# Notebook: a nanobody against a Sphingomonadaceae lipoprotein

Target, a lipoprotein from Sphingomonadaceae (possibly one domain of it): MRRLMILALMLVSCSPGGRFDATEWKNADFTGRARANMLPDFLQRHRLKGMARAEVVNFLGEPTATDKWDGADMVYVLGNDGTYFPIDNEWLLIDLDQHNRVVSFKQVKD
Starting binder, a nanobody: QVQLQESGGGLVQAGGSLRLSCAVSGSISSFKILGWYRQAPGKQREFVASIFGDGFTIYRDSVKGRFTISRDNAKNTVYLQMNSLKPEDTAVYYCNAARRRRSSSSGGNSYWGQGTQVTVSS

Modelled complex:
């Protein structure tokens, strides 16, 4: 019992670019790359295209509050682009259809 | 009632620099997002830069690398350092402060200054 709990904690903490966790996503430091590293696992485990807006918010939290991306319906900052300079960022941009379902998404660097 | 007052605008030649200041009445640390927007004649107001409480910054692509947003919590002031200015940067520049995660353009919990004119001559 105790050894299984220790192994589970280590697996969660030791997987860079690893398993998606909604709490870690929502608490991520935007100056790091925690979201960028988790996104591939999220996309493998969940079909984002077709997902309702409310379900996206349940997984990923509220969109990033920014006016940078005037054409996107939901915007999530993923962190910086892998440099130590805080000027360049990486983003998940989501477009919704008229029924508030994800119609397309893309990952971009600025 | 929160008031924002921009200063530092003026006329400058292309390639020049200006530093805009925005003095905020009240504690700047109570706002989640501080930002700069600009509006040229006949165009819609556009995003320029923002800074979050934790120091995270976002820039419009056309100004990235030339403009730097910063804040001084002790002076309740947000700054925009504008280098390598181009005629296309000519606009009225507005300071904005928001308490909530919603976009500053949504209104409600955001505040705007009166603006300061920046004119870049060729």

## The modelled site

Residues are numbered sequentially along each chain shown, so the nanobody numbers follow no antibody scheme. Every structure here is a model, and every stated effect on binding is a computed estimate that no experiment has tested.

The target offers a mixed surface. Phe30, Val77, Ile87 and Trp91 supply nonpolar area, Ala65 is a small nonpolar spot, and Lys68 sits among the acidic residues Glu62, Asp67, Asp88 and Asp110.

In the starting model, the binder's CDR2 does much of the work. Phe56 lies against the target's Phe30, Thr31, Val77 and Asn89, while Ile58 covers Lys68 and Trp91. The backbones of Thr57 and Tyr59 hydrogen-bond to Asn89 and Lys68, and Tyr59 also rests on Ile87. Asp54 sits close to the target's Asp29, a residue of like charge.

Framework residues frame this patch. Tyr37 and Phe47 contact Asp67, and Phe47 also reaches Lys68. Asp61 forms a salt bridge with Lys68 but lies near the like-charged Asp110. Lys64 pairs with Asp88 and Asp110. From CDR3, the Arg101 side chain hydrogen-bonds to the backbone of Glu62.

The starting binder is the first reference. Each candidate changes the current reference, and its mutations are carried forward only if it replaces that reference.

## CDR2 position 57 and the start of CDR3

Candidate 1 carries Thr57Ser, in CDR2. Thr57 holds the target's Asn89 through a backbone hydrogen bond. The interaction made by the Thr57Ser variant is predicted to lose strength against the reference, which stays as it is. Ser57 keeps only a marginal contact with Asn89, although Arg101 now reaches Phe30. Serine's smaller side chain may hold this stretch less well.

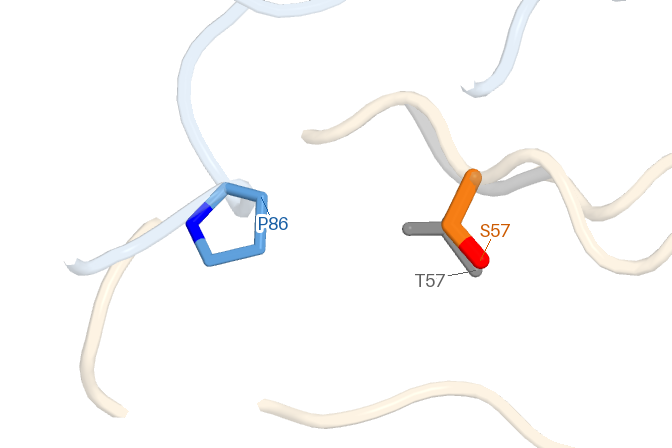
Close-up of Thr57Ser near the target's Pro86, with the old side chain gray, the new one orange and the target's residues blue. Throughout, dashed lines are the polar contacts of just the one model drawn; a bond that most other predictions lack is treated as absent in the text.

Candidate 2 pairs Arg101Val with Arg102Phe, both in CDR3. Arg101 bonds to the backbone of Glu62, and Arg102 makes slight contact with Ala65. In the model, the double variant engages the target far less strongly than the reference does, so neither mutation is kept. Its placement is too uncertain for new contacts to be read. Removing two positive charges beside an acidic stretch is a plausible cause, but the pair cannot be split.

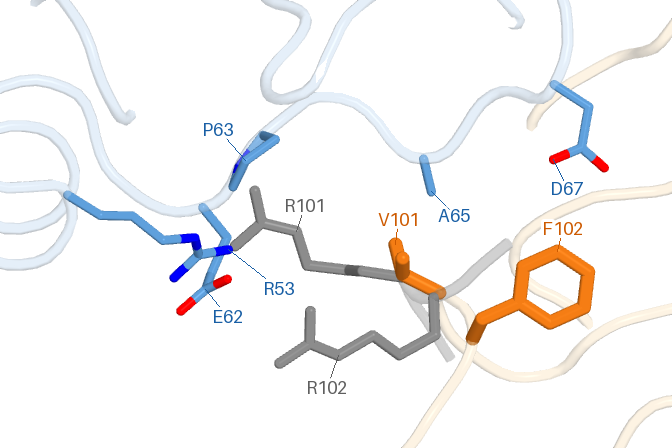
Arg101Val and Arg102Phe, laid onto the earlier design's pose, near the target's Glu62, Ala65 and Asp67.

Candidate 3 returns to position 57 with Thr57Leu, replacing the threonine whose backbone bonds to Asn89. The variant is predicted to show stronger binding than the reference, and Leu57 is carried forward. The backbone bond to Asn89 remains and no new contact is listed, so the contacts do not explain the gain. Leucine's larger, nonpolar side chain may suit the spot better.

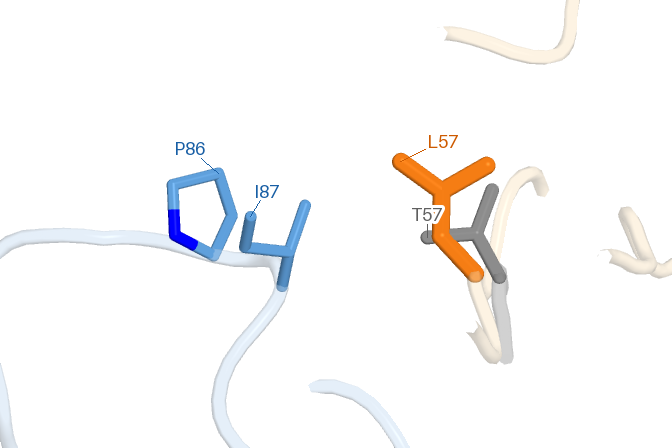
Close-up of Thr57Leu near the target's Pro86 and Ile87.

## CDR1 and the first half of CDR2, around Ala65

Candidate 4 carries Ile33Ser, in CDR1. Ile33 only grazes the target's Ala65. In silico, the variant's affinity declines sharply relative to the reference, which is unchanged. The model finds no dependable placement for the variant. Serine is smaller and more polar than isoleucine, a poor match for a nonpolar neighbor, though so light a contact hardly accounts for so large a loss.

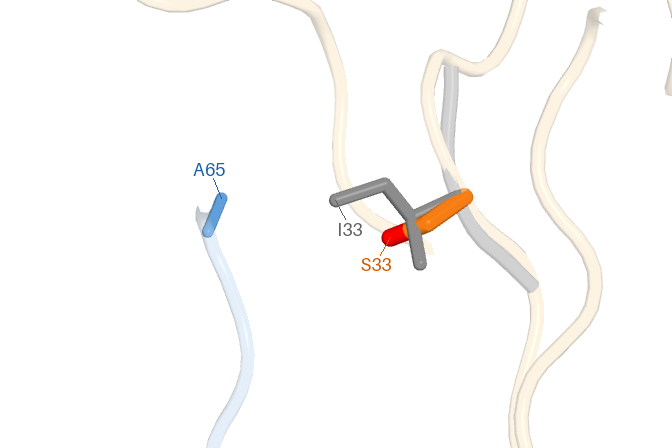
Ile33Ser, laid onto the earlier design's pose, near the target's Ala65.

Candidate 5 combines Phe52Trp and Asp54Ser, both in CDR2. Phe52 lightly touches the target's Phe30, Thr64 and Ala65, while Asp54 sits near like-charged Asp29. After these mutations, the binder is predicted to bind tighter, and both join the reference. Trp52 now lies firmly against all three of those residues. Ser54 has no steady contact, and Phe56 gives up Thr31. The broader aromatic surface and the removal of a like-charge clash could each contribute; this pair cannot say which matters more.

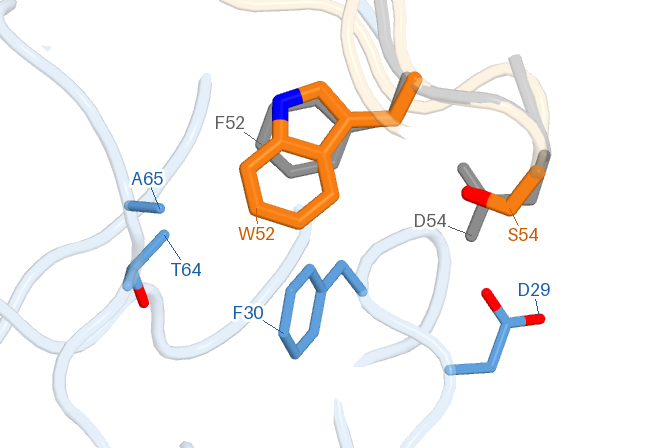
Close-up of Phe52Trp and Asp54Ser near the target's Asp29, Phe30, Thr64 and Ala65.

Candidate 6 pairs Trp52Lys with Ile58Asn. Trp52 covers Phe30, Thr64 and Ala65, and Ile58 covers Lys68 and Trp91. The interaction made by this variant is predicted to lose a great deal of strength against the reference, which stands. No trustworthy pose emerges. Both mutations put polar groups where nonpolar side chains had been, and either could be responsible.

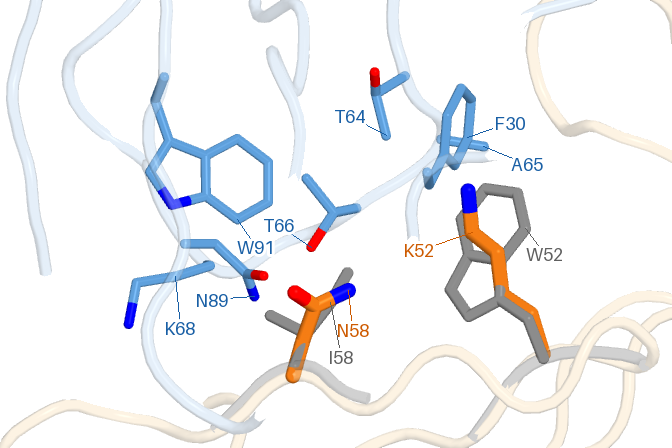
Trp52Lys and Ile58Asn, laid onto the earlier design's pose, near the target's Phe30, Ala65, Lys68 and Trp91.

## The center of CDR2: positions 56, 57 and 58

Candidate 7 joins Phe56Thr in CDR2 to Arg102Met in CDR3. Phe56 rests on the target's Phe30, Val77 and Asn89, and Arg102 skims Ala65. The double variant is modelled as engaging the target far less strongly than the reference does, and neither mutation is kept. Its contacts cannot be read with confidence. Threonine offers much less nonpolar surface than phenylalanine, a likely part of the loss, but the change at 102 may also contribute.

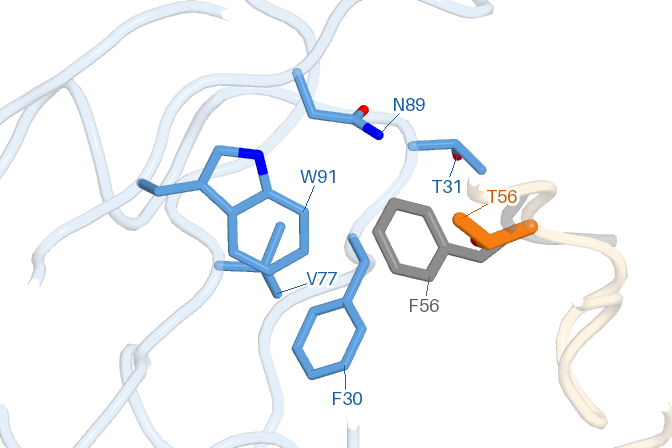
Phe56Thr, laid onto the earlier design's pose, near the target's Phe30, Thr31, Val77, Asn89 and Trp91.

Candidate 8 carries Leu57Ser alone. Leu57 bonds to Asn89 through its backbone. The variant is predicted to show much weaker binding than the reference, so Leu57 stays. Ser57 has only a faint contact with Asn89, and Trp52 no longer lies against Ala65. As with the first candidate, a small polar side chain appears to hold this segment poorly.

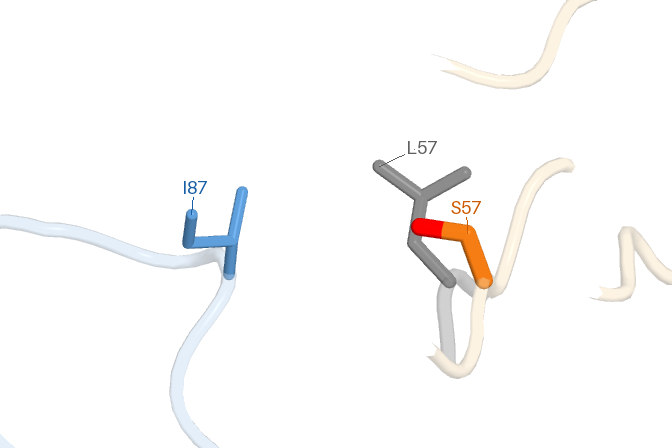
Close-up of Leu57Ser near the target's Ile87.

Candidate 9 pairs Phe56Tyr with Ile58Ser. Phe56 covers Phe30, Val77 and Asn89, and its neighbor Ile58 covers Lys68 and Trp91. In silico, the variant's affinity falls far below that of the reference, which is retained. The predicted placement is unreliable. Tyrosine keeps the aromatic ring but adds a polar hydroxyl, while serine removes most of the nonpolar bulk at 58. The loss cannot be assigned to one of them.

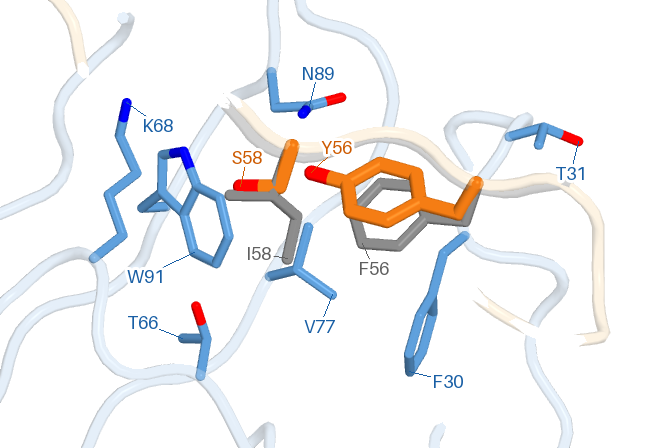
Phe56Tyr and Ile58Ser, laid onto the earlier design's pose, near the target's Phe30, Lys68, Val77 and Trp91.

## CDR1, CDR3 and the Tyr59 contact

Candidate 10 combines Ile33Tyr in CDR1 with Ser104His in CDR3. Ile33 lightly touches Ala65, and Ser104 has no steady partner on the target. After these mutations, the binder is expected to bind more loosely, and the reference remains. Tyr33 does settle against Ala65, His104 brushes Asp67, and Arg101 gains a salt bridge with Glu62. Trp52, however, loses Ala65. The bulkier Tyr33 may compete with Trp52 for that small residue, so added contacts need not mean a better prediction.

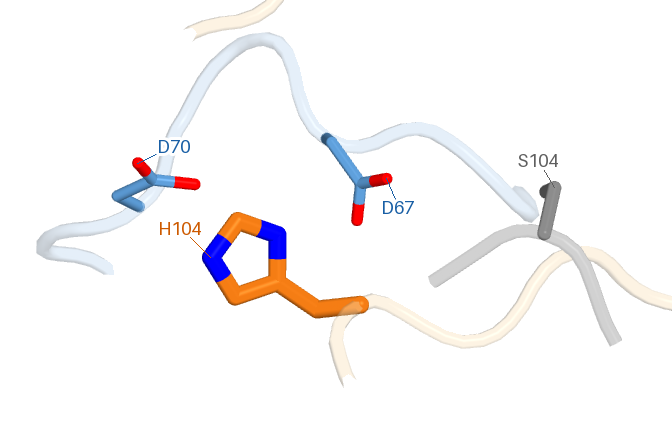
Close-up of Ser104His, with the old binder laid onto the new pose, near the target's Asp67 and Asp70.

Candidate 11 carries Tyr59Trp. Tyr59 bonds to Lys68 through its backbone and rests on Ile87. The interaction made by the variant is predicted to weaken greatly against the reference, so Tyr59 stays. The model gives no firm position for Trp59. Tryptophan is also aromatic, so aromaticity alone does not seem to be enough; its greater bulk may be the problem.

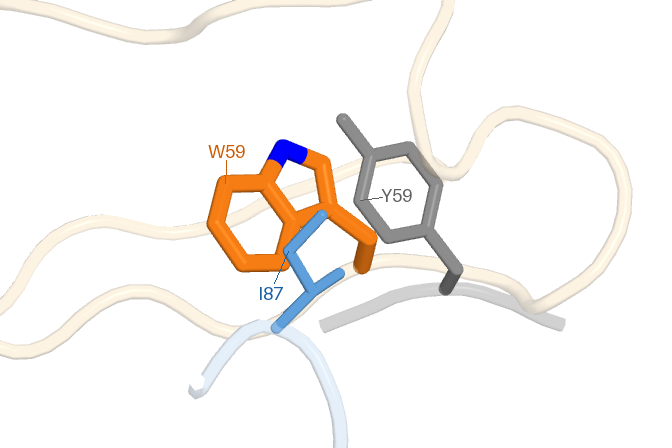
Close-up of Tyr59Trp near the target's Ile87.

## Phe56 again, and the 53 and 101 pair

Candidate 12 tests Phe56Leu by itself. Phe56 contacts Phe30, Val77 and Asn89. In the model, this variant engages the target far less strongly than the reference does, and Phe56 is retained. Leu56 still covers Phe30 and Val77 but loses Asn89. Asp61 also moves out of range of like-charged Asp110, which brings no visible rescue. Leucine is nonpolar too, so the missing aromatic ring is the likelier cause.

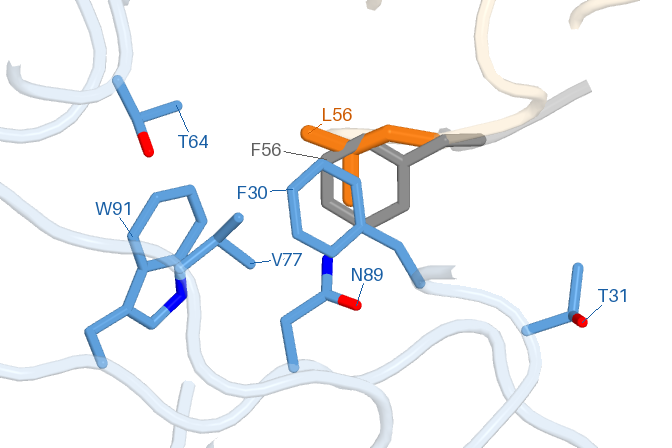
Close-up of Phe56Leu near the target's Phe30, Val77, Asn89 and Trp91.

Candidate 13 pairs Gly53Ser in CDR2 with Arg101Pro in CDR3. Gly53 has no steady contact, while Arg101, in the current reference, lies against Ala65. The variant is predicted to show stronger binding than the reference, and both mutations are carried forward. Ser53 still has no steady partner, and Pro101 touches Ala65 only lightly. The contacts do not explain the gain, and nothing here separates the two changes.

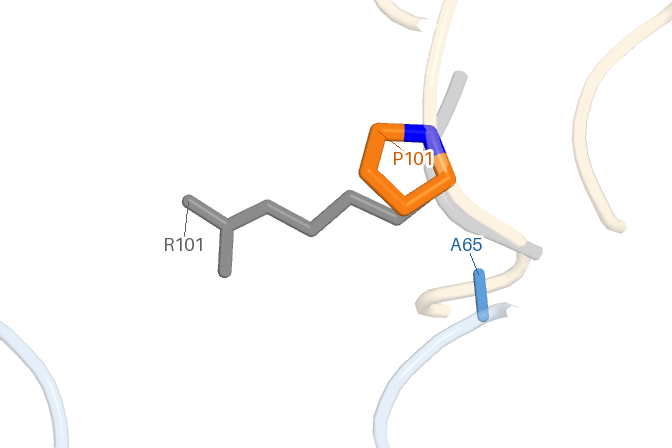
Close-up of Arg101Pro near the target's Ala65.

Candidate 14 joins Phe56Arg to Ile58Trp. Phe56 covers Phe30, Val77 and Asn89; Ile58 covers Lys68 and Trp91. In silico, the variant's affinity drops far below the reference, which is unchanged. The variant has no well-defined pose. Arginine brings a positive charge to a largely nonpolar contact, and tryptophan is much larger than isoleucine. Either could disturb the fit.

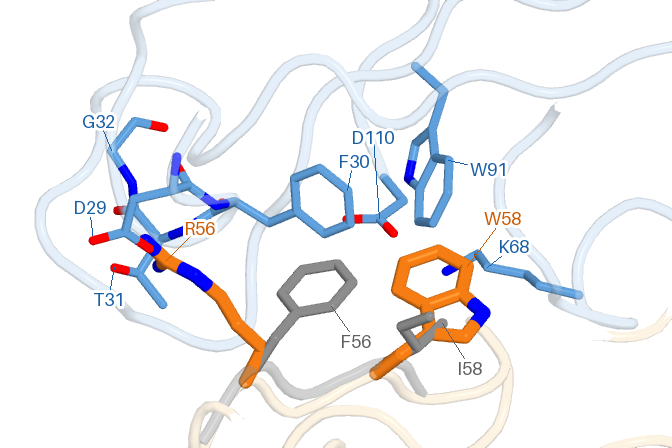
Phe56Arg and Ile58Trp, laid onto the earlier design's pose, near the target's Phe30, Thr31, Lys68 and Trp91.

## Tyr59, CDR1 position 33 and Phe56

Candidate 15 pairs Tyr59Glu with Pro101Lys. Tyr59 rests on Ile87 and bonds to Lys68 through its backbone, and Pro101 grazes Ala65. After these mutations, the binder is predicted to bind much more loosely, and neither is kept. Its contacts cannot be determined reliably. Glutamate puts a charge where an aromatic ring had met nonpolar Ile87, a reasonable suspect, though the lysine's share is unknown.

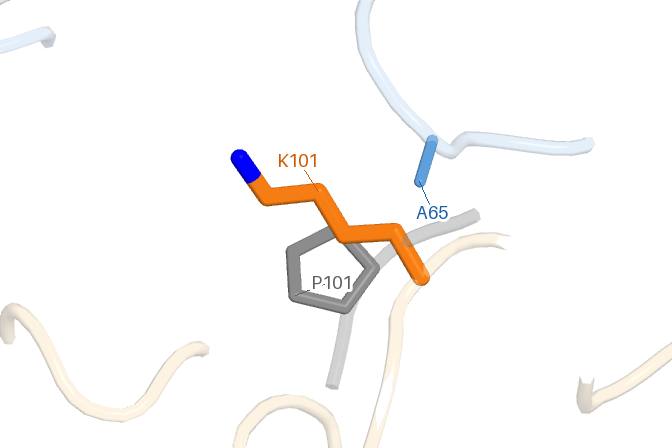
Pro101Lys, laid onto the earlier design's pose, near the target's Ala65.

Candidate 16 carries Ile33Val alone. Ile33 makes its usual light contact with Ala65. The interaction made by the variant is predicted to lose strength against the reference, so Ile33 stays. Val33 has no steady contact, and Trp52 loses Ala65 as well. Valine is nonpolar but slightly smaller, which suggests that size matters here along with polarity.

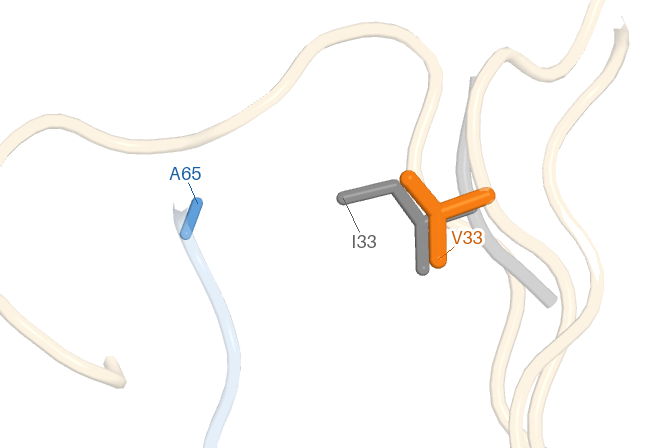
Close-up of Ile33Val near the target's Ala65.

Candidate 17 combines Phe56Met and Tyr59Thr. Phe56 covers Phe30, Val77 and Asn89, while Tyr59 meets Ile87 and bonds to Lys68 through its backbone. The double variant is modelled as engaging the target far less strongly than the reference does, which is kept. No reliable pose is available. Two aromatic rings disappear together, a plausible reason that leaves their separate shares open.

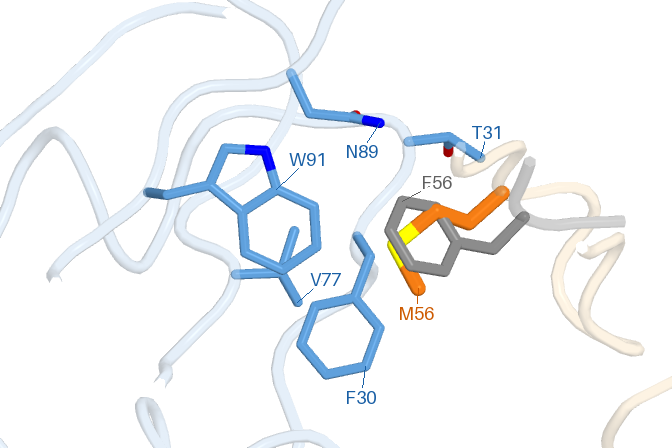
Close-up of Phe56Met near the target's Phe30, Val77, Asn89 and Trp91.

Candidate 18 carries Phe56Ile alone, replacing the ring that rests on Phe30, Val77 and Asn89. The variant is predicted to show much weaker binding than the reference, so Phe56 remains. The model cannot place Ile56 dependably. As with leucine, a nonpolar side chain without an aromatic ring does not appear to substitute.

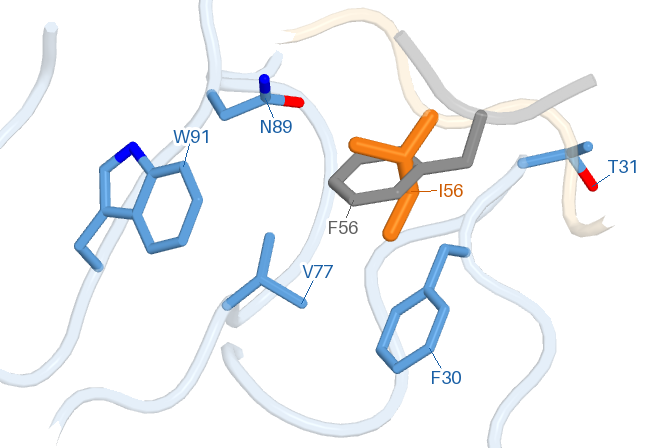
Close-up of Phe56Ile near the target's Phe30, Val77, Asn89 and Trp91.

## The complex at the end

The overall best is the reference left by candidate 13, which carries Phe52Trp, Gly53Ser, Asp54Ser, Thr57Leu and Arg101Pro. Its predicted binding is far stronger than that of the starting binder. The modelled interface is confident, and it includes a salt bridge between the binder's Arg102 and the target's Asp67.

Final binder: QVQLQESGGGLVQAGGSLRLSCAVSGSISSFKILGWYRQAPGKQREFVASIWSSGFLIYRDSVKGRFTISRDNAKNTVYLQMNSLKPEDTAVYYCNAARRPRSSSSGGNSYWGQGTQVTVSS

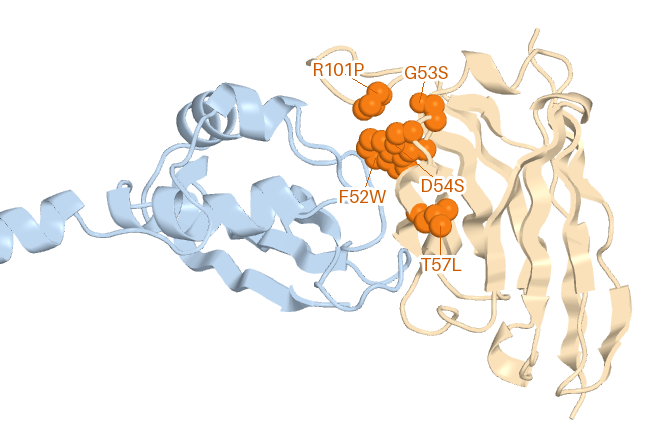
The whole final complex, with the target pale blue, the binder pale orange and the side chains that differ from the start shown as orange spheres.

## What this target wants from a binder

The predictions favor a CDR2 that is largely nonpolar and aromatic. Position 56 gives the clearest lesson: they favor phenylalanine against Phe30, Val77 and Asn89. Leucine and isoleucine fare far worse there on their own, as do threonine, tyrosine, arginine and methionine alongside other changes.

At 57, leucine is favored over threonine, and serine is best avoided. At 59, tyrosine is favored, and tryptophan alone is predicted to be much worse. Isoleucine at 58 looks suitable against Lys68 and Trp91, but its replacements were only tried in pairs, so that advice is tentative.

Around Ala65, the predictions favor tryptophan at 52 with isoleucine at 33. Serine and valine at 33 each cost predicted binding, and tyrosine does so in a pair. The benefit of tryptophan at 52 is not separated from that of removing the aspartate at 54, but keeping negative charge away from Asp29 is sensible.

In CDR3, Arg102 can pair with Asp67, and both variants that lose it fare badly in the predictions, each with a second mutation. Proline at 101 is favored only together with serine at 53.

Tyr37, Phe47, Asp61 and Lys64 were never varied. Their modelled contacts, especially the pairing of Lys64 with Asp88 and Asp110, argue for keeping them, though no candidate tests this.